The target is a bacterial HicA family toxin from a type II toxin-antitoxin system.

Target sequence: MLKNISWRKLVQKFKRLGFDGPYSGGRHLFMVKKELKVRIPNPHRGDISKHLVAEILKQSGISMSDWESV

Starting nanobody, numbered sequentially like the target: QVQLVETGGGLVQPGGSLRLSCTASGFPISLSWMHWVRQAPGKGLEWLSSIEAYSGDTSYADSVKGRFTISRDNAKNTLYLQMNSLQPDDTAVYFCAREPWVTRGGLFDYWGQGTQVTVSS

Here is the predicted structure of the unmutated complex.
Amino acid sequence: MLKNISWRKLVQKFKRLGFDGPYSGGRHLFMVKKELKVRIPNPHRGDISKHLVAEILKQSGISMSDWESV
Amino acid sequence: QVQLVETGGGLVQPGGSLRLSCTASGFPISLSWMHWVRQAPGKGLEWLSSIEAYSGDTSYADSVKGRFTISRDNAKNTLYLQMNSLQPDDTAVYFCAREPWVTRGGLFDYWGQGTQVTVSS
Repeated sequence: MLKNISWRKLVQKFKRLGFDGPYSGGRHLFMVKKELKVRIPNPHRGDISKHLVAEILKQSGISMSDWESV
Repeated sequence: QVQLVETGGGLVQPGGSLRLSCTASGFPISLSWMHWVRQAPGKGLEWLSSIEAYSGDTSYADSVKGRFTISRDNAKNTLYLQMNSLQPDDTAVYFCAREPWVTRGGLFDYWGQGTQVTVSS
């Protein structure tokens, strides 16, 4: 079950899934794994909503089971 | 399935106004970076305006700044472009486009079919 999470925890989970970063791409932060680039929300916006997390997982093809395992 | 559908185009006289709509399905428009882009007959694509995911902060190309206004209605899942002081050079097919959180290359992953705007006396 997805929950709201902190920016730090979001980044930590992506690192555990094998993504490198975060890197700066001008106005945006992003993380990369192979051909995938994932834009990371701006950290000063508070916790990341479960709805945004769901959308990012949908776009990246990361399964809920993989997400919850890290 | 993600889908974008533009409406609101038409024929208008110079100095006139139109409001374009882009209704999104398959994703919440508030969670995406959304853009308006146009293509004049025989020309390349021209970026016009963007609205940021969440914040709703807007940006505009110099060619339309002060005349065009991008906005959205999250409850209707719809993006708008209010176009004022239209001139013949604004004649084009207008598209809305989505910039994704995750890309495998490219800037926009989904486009609408476009809506024709013709400014003619």

All structures here are computed, and every binding outcome is inferred from them rather than measured.

The first round makes R104I in CDR3 of the starting design, which serves as the initial template. The arginine rests against target E35 and L36. The mutation is predicted to weaken binding and is not kept. The variant cannot be placed reliably on the target, but a long, positive side chain may suit the neighborhood of acidic E35 better than a branched hydrophobe.

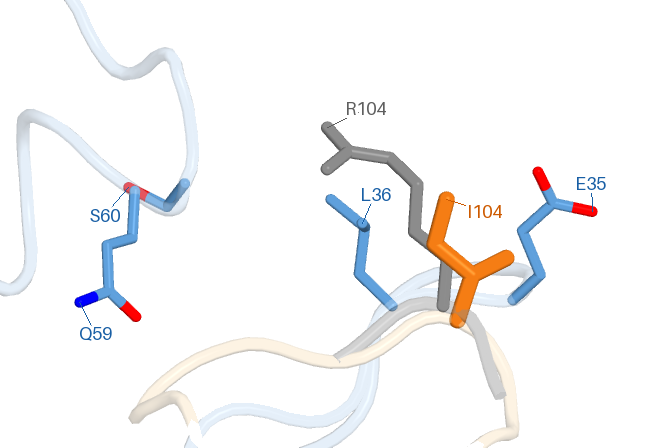
R104I near target E35, L36, Q59 and S60, with the old side chain gray, the new one orange and target residues blue. The close-ups each come from a single predicted structure, whose polar contacts are dashed; the discussion ignores those that don't recur across predictions.

E99Q removes the charge from a CDR3 glutamate that forms a salt bridge with target R39. It is predicted to be tolerated, without benefit, so the template stands. The glutamine only grazes R39, while binder R104 gains a salt bridge with target E35, which may offset the loss.

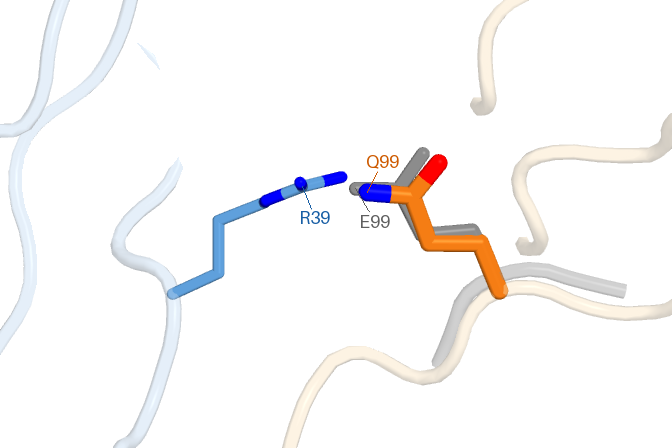
E99Q beside target R39.

R104Y puts an aromatic ring in place of the arginine lying against target E35 and L36. This is predicted to be damaging, and the arginine stays. No dependable binding mode emerges. Since tyrosine and isoleucine both fall short, the charge or flexibility of arginine probably matters more than bulk.

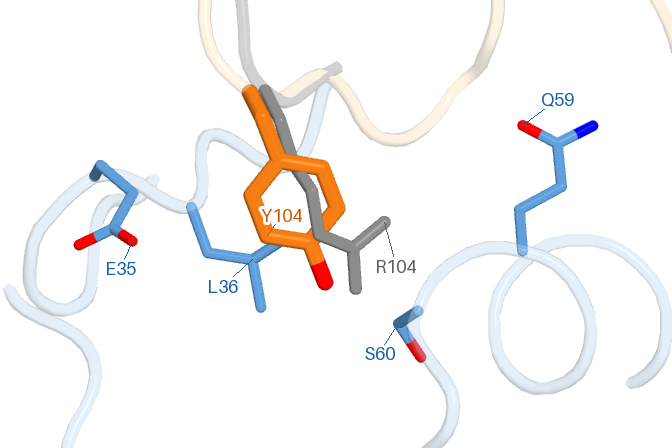
R104Y with target E35, L36, Q59 and S60.

V102S alters a CDR3 valine that contacts target V38, Q59 and S60 and hydrogen-bonds to Q59 through its backbone. Predicted binding is essentially unchanged, and the template is retained. Serine still touches V38 and S60 and bonds to the backbone of Q59, suggesting that a small polar residue can fill this spot. Nearby, binder W101 gains packing against Q59, while binder Y54 loses its hydrogen bond to target S49.

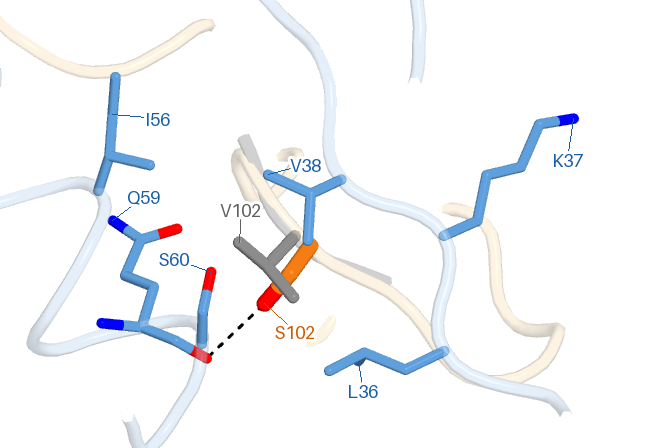
V102S among target V38, Q59 and S60.

In CDR2, S55D replaces a serine that only brushes target R45. The mutation is predicted to be neutral and is not carried forward. Aspartate forms a salt bridge with R45, but the pairing may do no more than repay the cost of drawing both charges out of water.

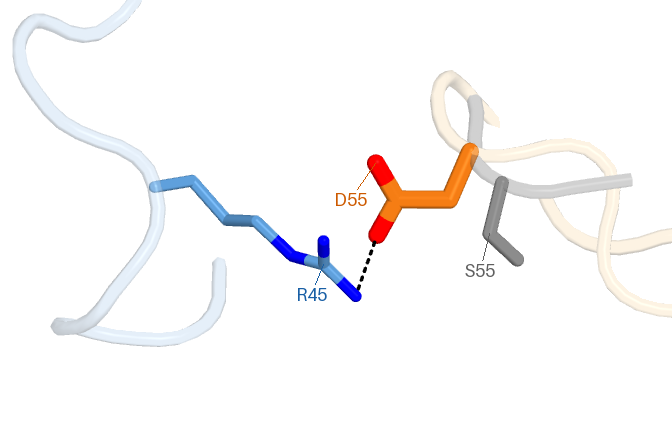
S55D next to target R45.

W101E changes the CDR3 tryptophan that lies against target R39, P41, L52 and I56, with its backbone hydrogen-bonded to R39 and to target Q59. Binding is predicted to weaken, so tryptophan remains. The modelled complex is too uncertain to interpret, although a carboxylate is probably a poor match for this largely nonpolar patch.

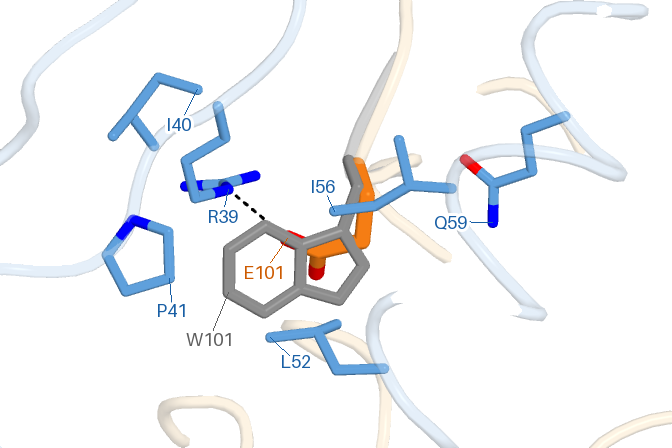
W101E with target R39, I40, P41, L52, I56 and Q59.

The next round tests T103E in CDR3, where threonine touches target K37 and pairs with it backbone to backbone. The mutation is predicted to be advantageous and enters the template. Glutamate preserves both interactions and adds a salt bridge with K37. That charge pairing is the likely source of the gain, although other contacts shift too: binder R104 now bonds to the backbone of target Q59, and binder V102 loses contact with target V38.

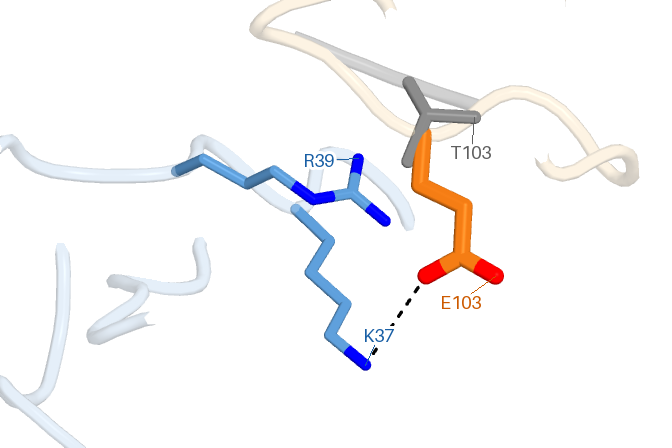
T103E alongside target K37 and R39.

L31E introduces a charge at a CDR1 leucine that, in the new template, sits against target H51, L52 and E55. It is predicted to be severely damaging and is discarded. No trustworthy pose is obtained. Glutamate plausibly gives up nonpolar contact with this helix while being repelled by E55.

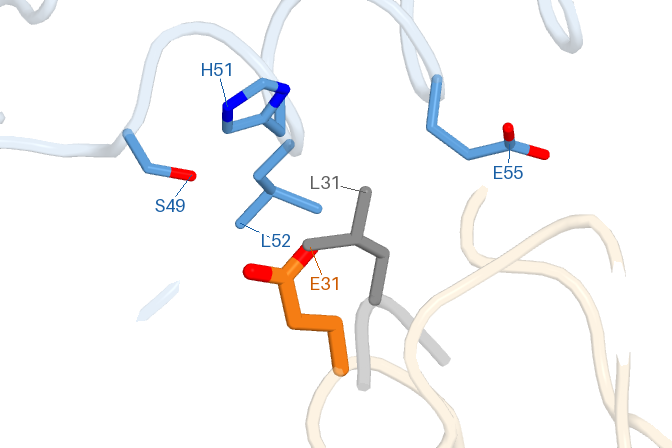
L31E near target S49, H51, L52 and E55.

V102A trims the CDR3 valine, which now touches target L36, Q59 and S60. Alanine is predicted to be tolerated but no better, leaving the template as it is. It stays against Q59 and S60 and makes a backbone hydrogen bond to Q59. A salt bridge appears between binder E52 and target R27, while that between binder E103 and target K37 disappears. As with serine, the full bulk of valine seems unnecessary.

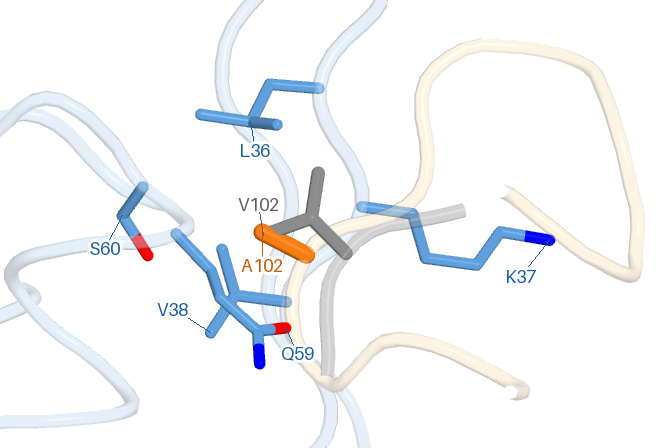
V102A among target L36, V38, Q59 and S60.

L107I exchanges one isomer for another at a CDR3 position with no persistent target contact. Little changes in predicted binding, and leucine is kept. Isoleucine does not engage the target either, which fits the neutral result, although binder W33 picks up contact with target R27.

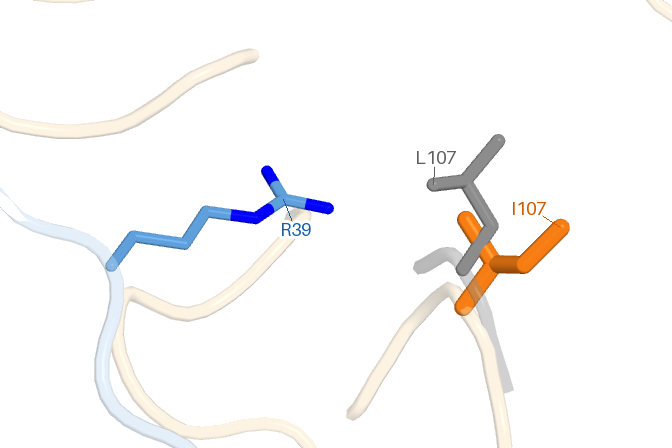
L107I and target R39.

P100L replaces a CDR3 proline that makes only glancing contact with target R39 and Q59. The mutation is predicted to weaken binding sharply and is dropped. The variant has no reliable placement, and the proline's sparse contacts do not explain the loss. Its ring may hold the loop in a shape that presents neighboring W101 to the target.

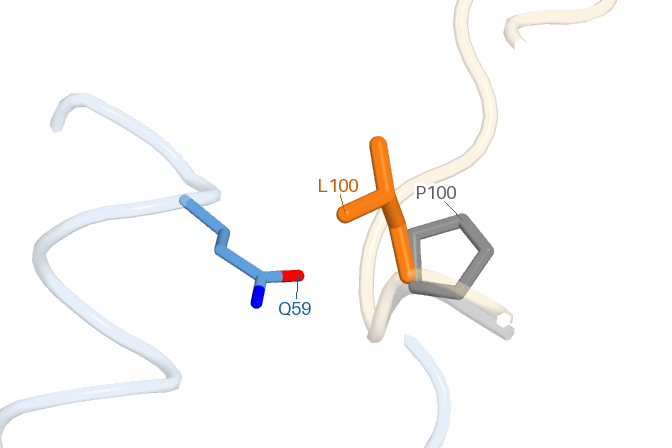
P100L near target Q59.

A53V enlarges a CDR2 alanine that lacks any consistent contact with the target. This is predicted to strengthen binding, and it joins T103E in the template. Valine reaches target L52, probably extending the nonpolar interface. Binder Y54 also gains a hydrogen bond to the backbone of target S49, and binder E99 and W101 settle against target H28 and I40, respectively.

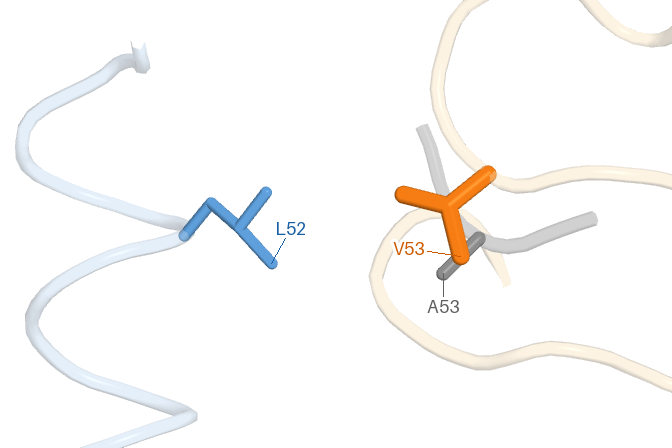
A53V beside target L52.

W101V shrinks the tryptophan, which in this template spans target R39, I40, P41, L52, I56 and Q59. The prediction is strongly damaging, and the mutation is rejected. Valine keeps the backbone hydrogen bonds to R39 and Q59 but packs only against I56 and Q59. Hydrophobic character alone appears insufficient when the side chain cannot cover the patch.

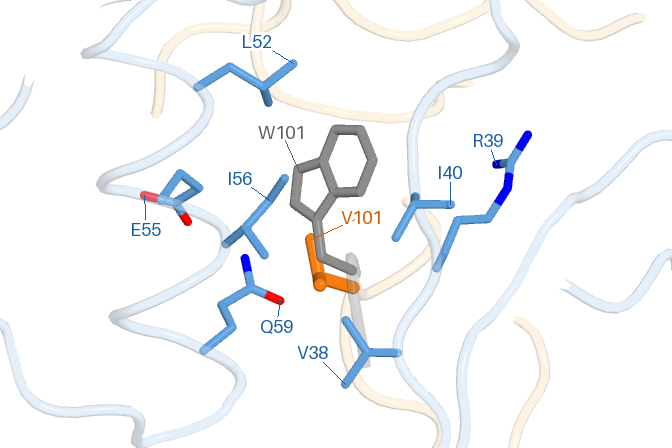
W101V with target R39, I40, L52, I56 and Q59.

W101F substitutes a smaller aromatic residue for the same tryptophan and its broad set of contacts. It is predicted to weaken binding, though less than valine, and the template is unchanged. Phenylalanine retains the backbone bonds and touches target P41, L52, E55, I56 and Q59, but no longer packs against target R39 or I40. The series suggests that a broad aromatic surface matters here, and tryptophan supplies the most.

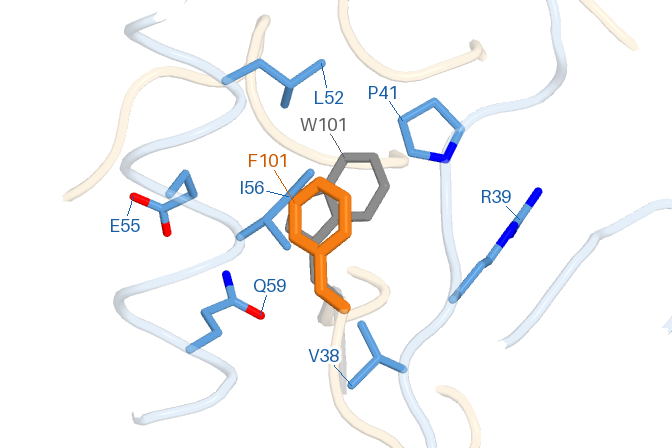
W101F with target R39, P41, L52, E55, I56 and Q59.

Y54L removes a CDR2 tyrosine that hydrogen-bonds to target S49 and leans on both it and target L52. The mutation is predicted to be tolerated but is not adopted. Leucine lies against target P41, H44 and L52, so new packing may compensate for the missing hydrogen bonds.

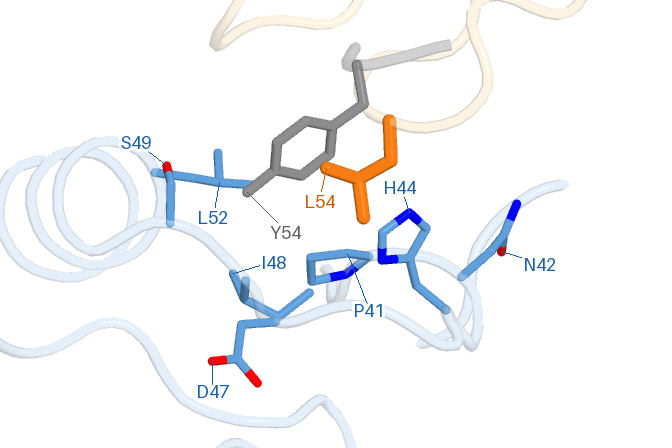
Y54L among target P41, H44, S49 and L52.

R98S shortens an arginine at the base of CDR3. It formed a salt bridge with target E55 in the starting design but now only skims E55 and target Q59. Binding is predicted to weaken greatly, so arginine is retained. No credible pose results, and such light contacts do not account for so large an effect. The arginine may support the loop or provide a favorable charge near E55.

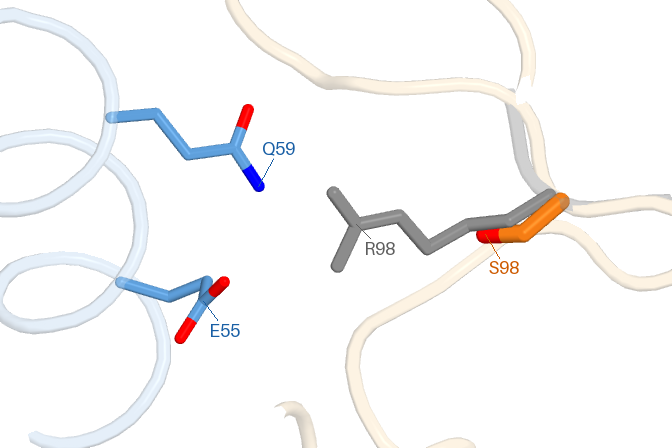
R98S near target E55 and Q59.

I29F places an aromatic ring at a CDR1 position where isoleucine has no lasting target contact. It is predicted to be advantageous and is added to the template. Phenylalanine also stays off the target, so the effect is presumably indirect, perhaps through repacking of the loop. Binder P28 now meets target E55, and binder W33 and E52 hydrogen-bond to target H28. In exchange, binder E99 loses its packing on H28, and binder Y54 gives up some contact with target S49 and L52.

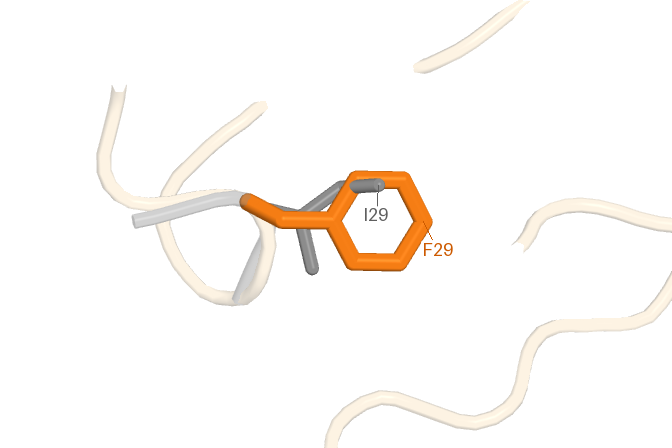
I29F, with no target residue close enough to be drawn.

The best design overall is I29F+A53V+T103E. Its interface is modelled with confidence, and it is predicted to bind far better than the starting nanobody.

Final sequence: QVQLVETGGGLVQPGGSLRLSCTASGFPFSLSWMHWVRQAPGKGLEWLSSIEVYSGDTSYADSVKGRFTISRDNAKNTLYLQMNSLQPDDTAVYFCAREPWVERGGLFDYWGQGTQVTVSS

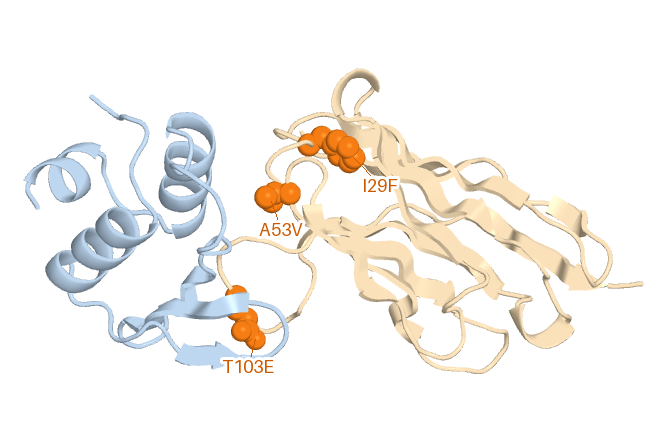
The final complex, with the target pale blue, the binder pale orange and the side chains of I29F+A53V+T103E as orange spheres.

The predictions favor a binder whose CDR3 backbone pairs with the target strand at K37 and R39, while a tryptophan at binder position 101 covers target I40, P41, L52 and I56. They favor glutamate at binder 103, which in the final model forms salt bridges with both K37 and R39. Against the target helix around L52, they prefer nonpolar side chains, namely leucine at binder 31 and valine at 53. Binder F29, R98 and P100 appear to contribute with little or no direct contact, and arginine is preferred at 104.

Binder positions 54, 55, 99, 102 and 107 accept the substitutions tried without predicted gain, even when a new salt bridge forms. The predictions argue against acidic residues at binder 31 or 101, smaller side chains at 101, isoleucine or tyrosine at 104, and treating R98 or P100 as dispensable because they hardly touch the target.